Sequence changes in an antibody Fv against an ArsR-family transcriptional regulator

The target is a transcriptional regulator of the ArsR family from Bacillales; the sequence used may be one domain of it.

Target sequence: METSNTAQLELIVREQLRGCSPIFLALADPIRQDIIMMLTKHETLNVAQITERSPMSRSAISHHLKILRQAGLITSNKIGTEIYYELDIEDSVAQLQAFLATTEQILTLKTP

Starting binder, heavy chain (HC) and light chain (LC): VH: EVQLVESGGGLVQPGGSLRLSCAASGFLITLRSIHWVRQAPGKGLEWVASIYPLGGDTYYADSVKGRFTISADTSKNTAYLQMNSLRAEDTAVYYCARREPPHTLKYWGQGTLVTVSS VL: DIQMTQSPSSLSASVGDRVTITCRASQSISYFLAWYQQKPGKAPKLLIYSADKLESGVPSRFSGSRSGTDFTLTISSLQPEDFATYYCQQNYDYPLTFGQGTKVEIK

Backbone model:
Amino acid sequence: METSNTAQLELIVREQLRGCSPIFLALADPIRQDIIMMLTKHETLNVAQITERSPMSRSAISHHLKILRQAGLITSNKIGTEIYYELDIEDSVAQLQAFLATTEQILTLKTP
Amino acid sequence: EVQLVESGGGLVQPGGSLRLSCAASGFLITLRSIHWVRQAPGKGLEWVASIYPLGGDTYYADSVKGRFTISADTSKNTAYLQMNSLRAEDTAVYYCARREPPHTLKYWGQGTLVTVSS
Amino acid sequence: DIQMTQSPSSLSASVGDRVTITCRASQSISYFLAWYQQKPGKAPKLLIYSADKLESGVPSRFSGSRSGTDFTLTISSLQPEDFATYYCQQNYDYPLTFGQGTKVEIK
């Protein structure tokens, strides 16, 4: 196992993990998990439609939607007077996959 | 780059069957609705079917219900249109298209020709 | 089902003309209306989405507008490359439906 190569991979994986941190923080909350699951079932929903599927108030739902959007997990589009939300997770999945792939490389180098 | 490529068109007799493929690249079909739209020679566009693979929802035009089945194989990043009990009026160029937020068909394939005649 | 009635079915115009094409929905569809351009042997190309929003890369001479259930595509100064067939499509509810198309021909 090359010490220099492993050290370089460890610097890379640290940056990858820090890049994933907003994803983990956004998905840690059960309400946001529920919103994500709604959007896996329904390709698009507006705030009212999400609220009627939740015990939370509209303002609480809007707050959670903002957090999910800022984490890059959902996208929003205004259509007329309504804002519609959809999953937008391809970049986030790619980030998680890159982090896991680098971690596996490190583990492989440390195990014969 | 987003690309959609249709295949599987050809000549088939009335009552026959054909399966069209829509191979996608540059995105995961799991996360986007895929639509089939057809155009008979010299005619306008007609929406045929759609699938939202993640949610599993499928929709069909009345003219094809019970005869056509839309499906997706997410491991191959490919959508399919199984066409059974084909009729002469099913003769058309078949396009696959990807829905883009908000609710539009932005990306289209080149089309594949299906001819139903004896 | 939501019927889209598009007019005219064809028109002739000269380069530089202002061209308008209309679609009427049989019921309210809010802003869920798209316009497509299609040239012979090619797939449709998205021009306008959400009734009045210009798709990226589409020339600014194209515009869309909405008044209730009436929708208009306008080409402010027709160019040689704009001779094509144009379709409206509602994406408010299934089944998705297109207008009959408008063929724009050179005079």

Structures and outcomes alike are computed, not measured: each effect comes from comparing the interface scores that a structure prediction model gives to the variant and to the running best. Numbering runs sequentially along each chain.

1. HC Y52P, HC D57S and HC P102L together: a better binder, by prediction. The three changes become part of the running best. In CDR-H2, Y52 hydrogen-bonds to the backbone of the target's L39 and rests on E43, whereas P52 only grazes T40. D57 makes slight contact with the target's K41, and S57 has no lasting contact. In CDR-H3, P102 lies against N77 and I79; L102 lies against S76, N77 and E86, and its backbone hydrogen-bonds to E86. The whole pose shifts, and HC R99 trades its salt bridge with E43 for a hydrogen bond to T44. Leucine's larger nonpolar side chain may help, but the three changes are not separated here.

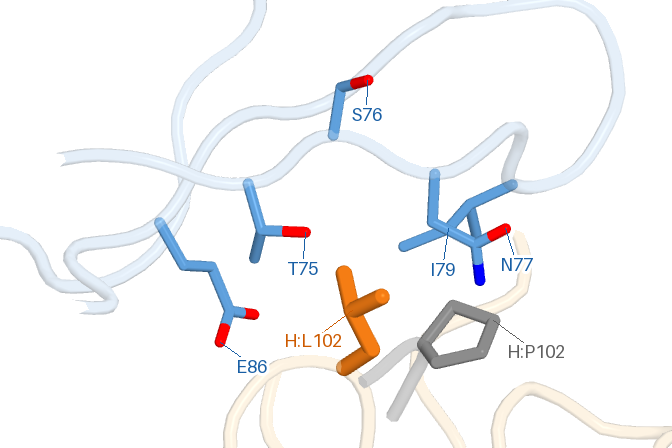
HC P102L in close-up, old side chain gray and new one orange, with target residues T75, S76, N77, I79 and E86 in blue. Only one of the repeated predictions is pictured each time, with dashes for its possible hydrogen bonds; some don't hold up in repeat predictions, and the text doesn't count them.

2. With HC S33T in place, the binder is predicted to match the running best, which stays as it is. This CDR-H1 residue hydrogen-bonds to the target's E43 as serine and does the same as threonine. Both side chains carry a hydroxyl, which probably explains the tie; threonine's extra methyl group brings no new contact.

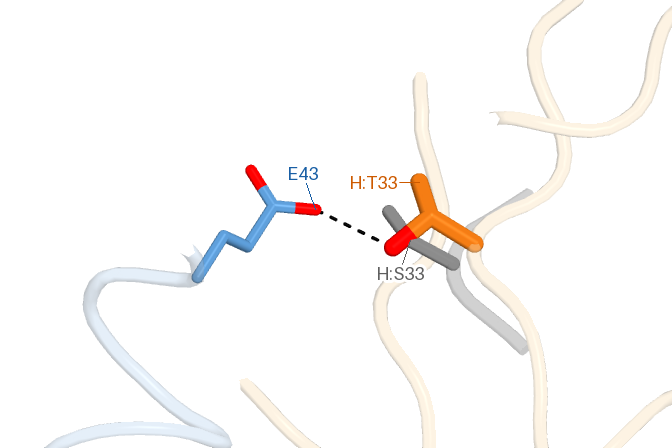
HC S33T in close-up, with target residue E43.

3. The LC S30Y variant's affinity probably rises above the running best, and the change is carried forward. In CDR-L1, S30 has no lasting contact with the target. Y30 lies against I79, G80 and Y84, and its side chain hydrogen-bonds to the backbone of T81. Nearby, HC P101 now meets D88, HC L102 meets Y84, and LC K53 hydrogen-bonds to the backbone of K78. The likely reason is that tyrosine offers both an aromatic ring for the nonpolar surface and a hydroxyl for the exposed backbone.

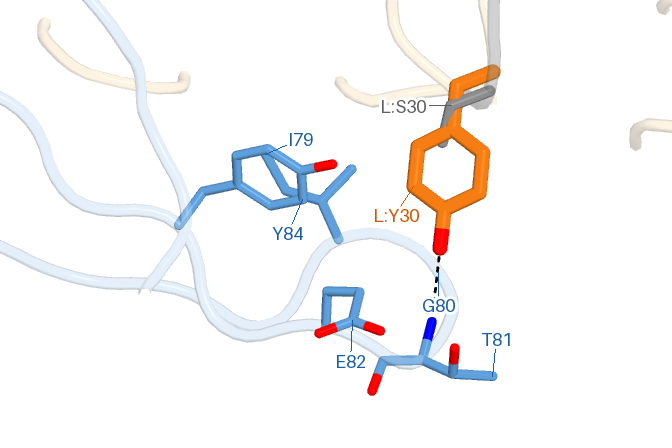
LC S30Y in close-up, with target residues I79, G80, T81, E82 and Y84.

4. HC P101N: a worse binder, by prediction, so proline stays. P101, in CDR-H3, rests on the target's E86 and D88. N101 makes only glancing contact with T75, E86, L87 and D88. The neighbors change too: HC R32 loses a salt bridge with D88, and HC L102 gives up T75 and S76 while gaining I79. The lost salt bridge may account for part of the drop, since it pairs opposite charges.

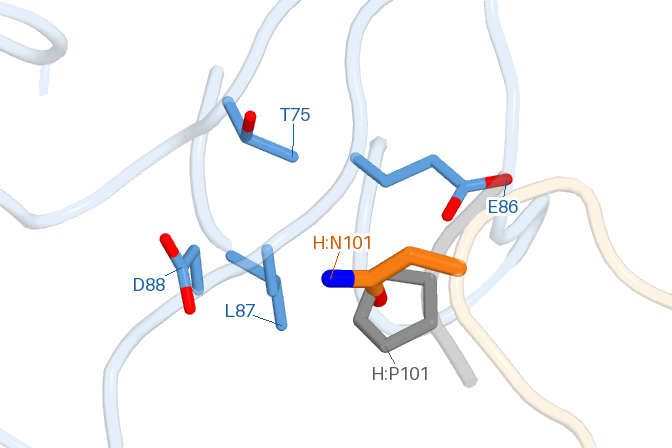
HC P101N in close-up, with target residues T75, E86, L87 and D88.

5. With HC R99N in place, the binder is predicted to underperform the running best by a wide margin, and the change is dropped. R99, in CDR-H3, forms a salt bridge with the target's E86 and a hydrogen bond to T44. For N99 the model settles on no reliable placement, so there are no new contacts to compare. Asparagine is uncharged and cannot replace a salt bridge to an acidic residue, which is probably the main cost.

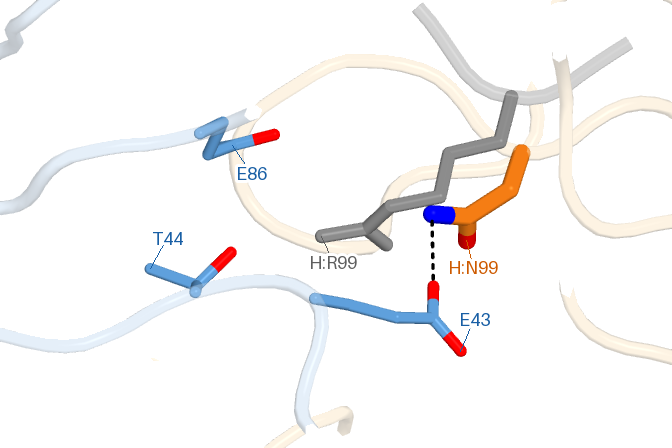
HC R99N in close-up, with target residues E43, T44 and E86.

6. The LC Y31D variant's affinity probably sinks far below the running best, and tyrosine is kept. Y31, in CDR-L1, lies against the target's I79 and G80. D31 still touches I79 but loses G80. Across the interface, HC P101 loses D88, and HC L102 loses T75 and Y84. A small, negatively charged side chain is probably a poor partner for nonpolar I79, where an aromatic ring fits well.

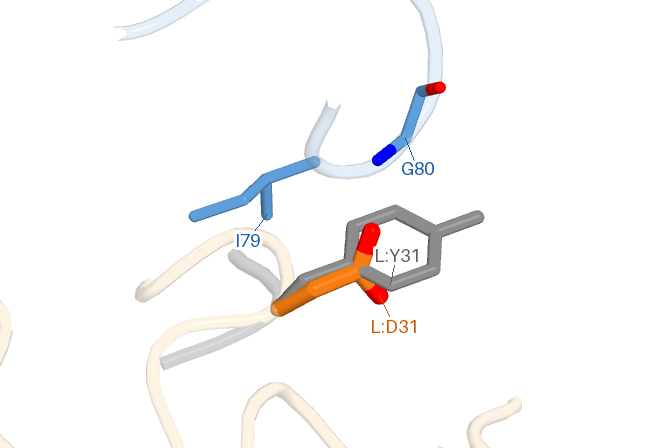
LC Y31D in close-up, with target residues I79 and G80.

7. HC L28F: no predicted change in binding, and the running best keeps leucine. L28, in CDR-H1, makes only light contact with the target's E90, V93 and Q97. F28 rests on Q97, and its backbone hydrogen-bonds to E90. These contacts look like a gain, yet the prediction does not reward them, and the contacts alone do not say why.

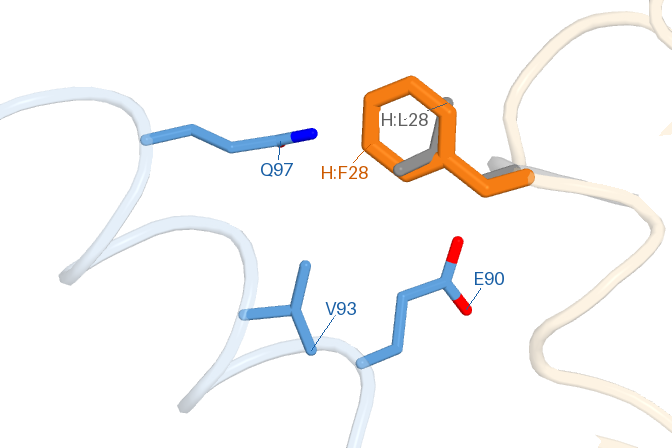
HC L28F in close-up, with target residues E90, V93 and Q97.

8. With HC H103G in place, the binder is predicted to outperform the running best, and glycine is carried forward. H103, in CDR-H3, has no lasting contact with the target at this stage, and G103 only brushes E86. The differences lie nearby: HC R99 regains its salt bridge with E43 and rests on that residue, and HC L102 reaches I79. In exchange, HC R32 loses its salt bridge with D88, and HC P101 loses its firm contacts with E86 and D88. Glycine's lack of a side chain may let the loop settle differently, though this is only an inference.

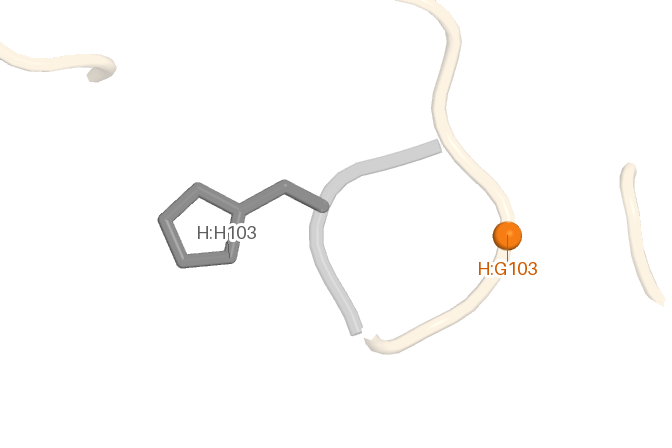
HC H103G in close-up, the old binder laid onto the new pose; no target residue is close enough to be drawn.

9. The HC P101N variant's affinity probably stays level with the running best, which keeps proline. This is the change of trial 4, now tested beside G103. Here P101 has only slight contact with the target's N77 and E86, while N101 rests on E86. Proline had less contact to lose than before, which may be why the same change no longer costs anything.

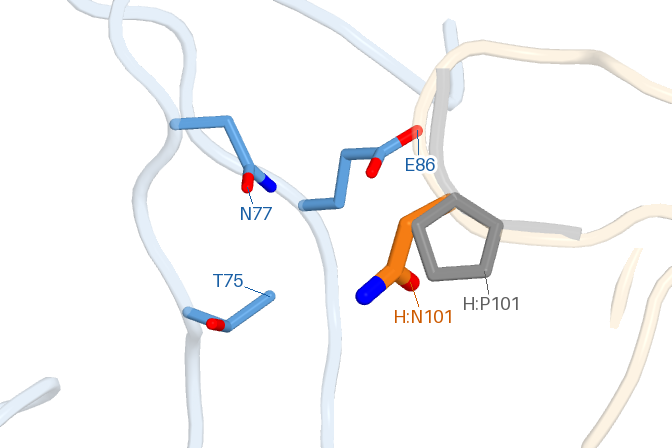
HC P101N in close-up, tested beside HC G103, with target residues T75, N77 and E86.

10. LC Y30M: a worse binder, by prediction, so tyrosine stays. Y30 hydrogen-bonds through its side chain to the backbone of the target's I79 and T81, and lies against I79, G80, E82 and Y84. M30 keeps only a faint contact with Y84. Methionine is nonpolar but has neither a hydroxyl nor an aromatic ring, so it probably cannot stand in for tyrosine here.

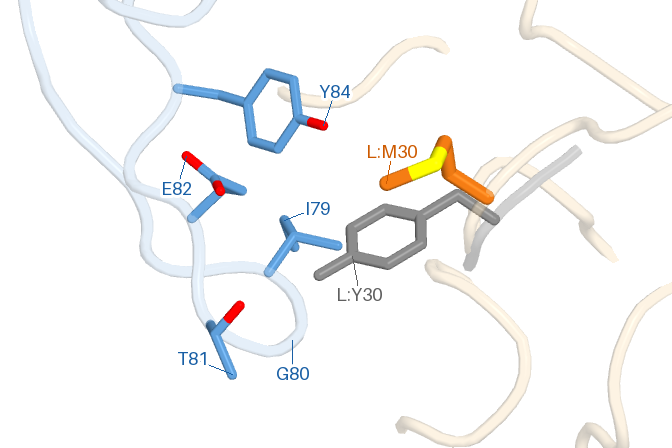
LC Y30M in close-up, with target residues I79, G80, T81, E82 and Y84.

11. With HC G55S in place, the binder is predicted to outperform the running best, and serine is carried forward. Neither G55 nor S55, in CDR-H2, has a lasting contact with the target. The visible gains belong to neighbors in the same loop: HC P52 now rests on E43 and HC P53 on L87. Any benefit therefore seems indirect, and the contacts do not show how serine brings it about.

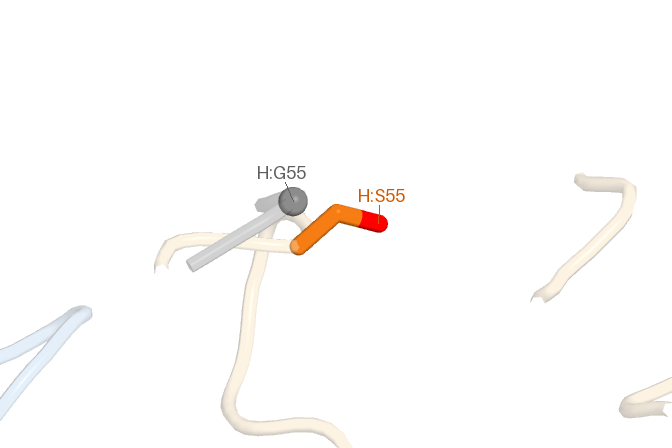
HC G55S in close-up; no target residue is close enough to be drawn.

12. The affinity of the variant combining HC L31A, HC S57L and HC L102A probably sinks below the running best, and none of the three is kept. In CDR-H1, L31 touches the target's I89, E90 and V93; A31 loses V93. In CDR-H2, S57 touches K41, and L57 adds T40. In CDR-H3, L102 lies against N77 and I79; A102 loses N77 but keeps I79 and the backbone hydrogen bond to E86. HC L28 gains contacts with E90 and V93, while HC P52 loses E43, LC Y30 loses a hydrogen bond to the backbone of I79, and LC Y31 loses I79. Alanine's smaller nonpolar surface is a plausible cause, but the changes cannot be told apart.

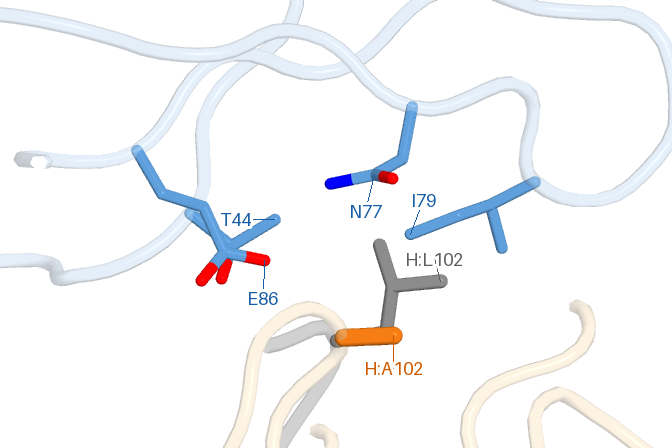
HC L102A in close-up, with target residues T44, N77, I79 and E86.

13. HC P101Y: no predicted change in binding, and proline stays. P101 has only slight contact with the target's N77 and E86. Y101 lies against T75 and E86 and hydrogen-bonds to D88. As with asparagine in trial 9, added contact at this position brings no predicted gain, and the contacts do not explain why.

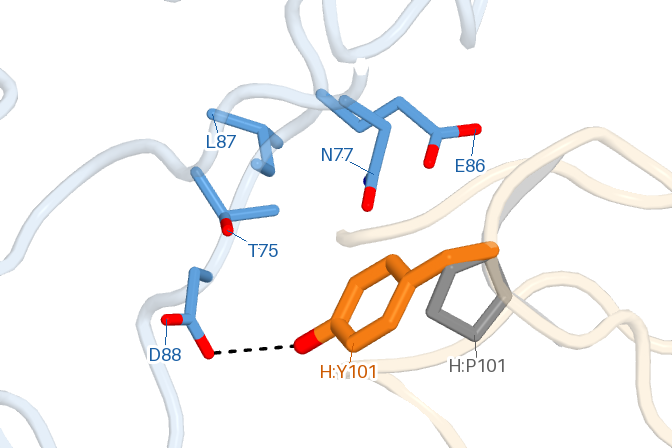
HC P101Y in close-up, with target residues T75, N77, E86, L87 and D88.

14. With LC F32L in place, the binder is predicted to underperform the running best, so phenylalanine is kept. F32, in CDR-L1, rests on the target's T44 and Y84; L32 has no lasting contact. Leucine is also nonpolar, so the loss probably reflects the smaller, non-aromatic side chain.

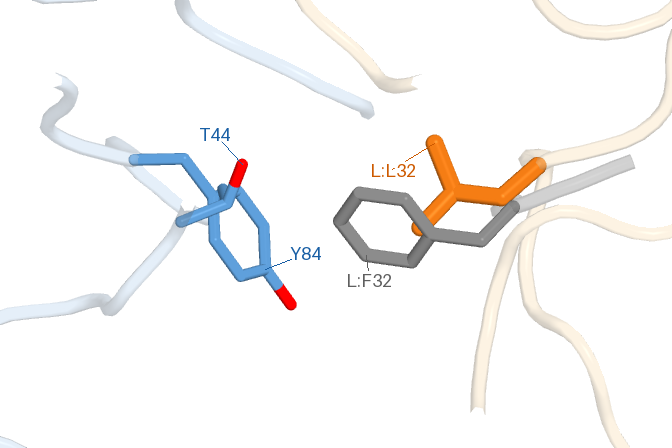
LC F32L in close-up, with target residues T44 and Y84.

15. The HC Y59L variant's affinity probably sinks below the running best, and tyrosine stays. Y59, at the end of CDR-H2, hydrogen-bonds through its side chain to the backbone of the target's K41. L59 has no lasting contact, and HC P52, P53 and L54 lose E43, L87 and I89 respectively. Leucine cannot form a side-chain hydrogen bond, which is the likeliest reason.

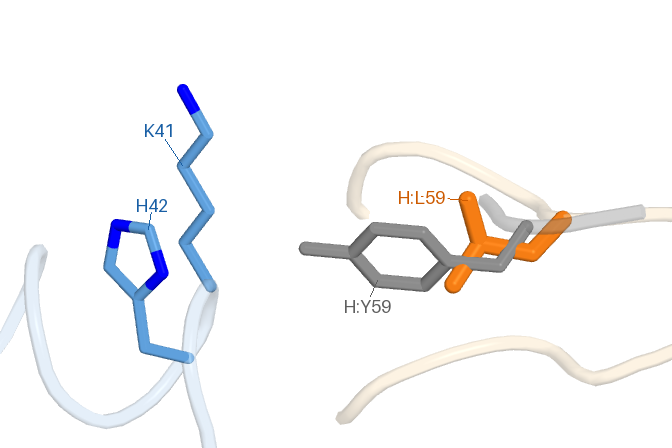
HC Y59L in close-up, with target residues K41 and H42.

The overall best is the design reached in trial 11, predicted to be far better than the start. It carries HC Y52P, G55S, D57S, P102L and H103G, and LC S30Y.

Final binder, heavy and light chains: VH: EVQLVESGGGLVQPGGSLRLSCAASGFLITLRSIHWVRQAPGKGLEWVASIPPLSGSTYYADSVKGRFTISADTSKNTAYLQMNSLRAEDTAVYYCARREPLGTLKYWGQGTLVTVSS VL: DIQMTQSPSSLSASVGDRVTITCRASQSIYYFLAWYQQKPGKAPKLLIYSADKLESGVPSRFSGSRSGTDFTLTISSLQPEDFATYYCQQNYDYPLTFGQGTKVEIK

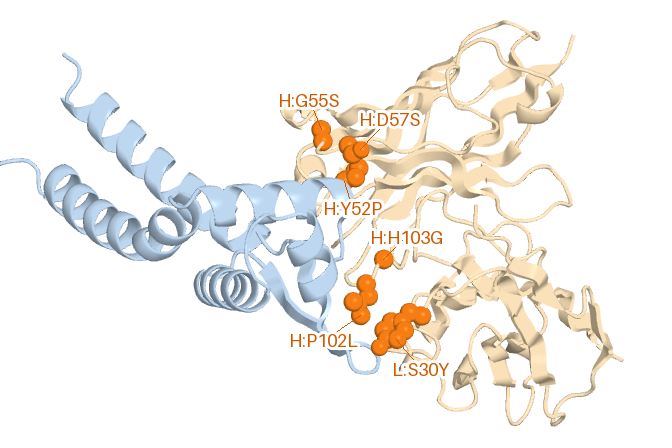
The whole final complex, target pale blue and binder pale orange, with the side chains that differ from the start as orange spheres.

The predictions favor a binder that meets this target's acidic residues with positive charge and its strand surface with aromatic rings. HC 99 wants arginine, for E43 and E86. LC 30 wants tyrosine, which combines ring and hydroxyl; serine and methionine both fare worse. LC 31 and LC 32 favor their aromatic residues near I79, G80, T44 and Y84, and an acidic side chain at LC 31 is best avoided. HC 59 wants tyrosine for the backbone of K41. HC 33 accepts serine or threonine, both able to hydrogen-bond to E43. Leucine at HC 31 and HC 102 looks favorable, but those positions were changed only alongside others, so the advice is tentative. Glycine at HC 103 and serine at HC 55 are favored without a direct contact to explain them. HC 28 tolerates leucine or phenylalanine, and HC 101 tolerates proline, asparagine or tyrosine once G103 is present. New contacts alone are no guarantee of a better prediction.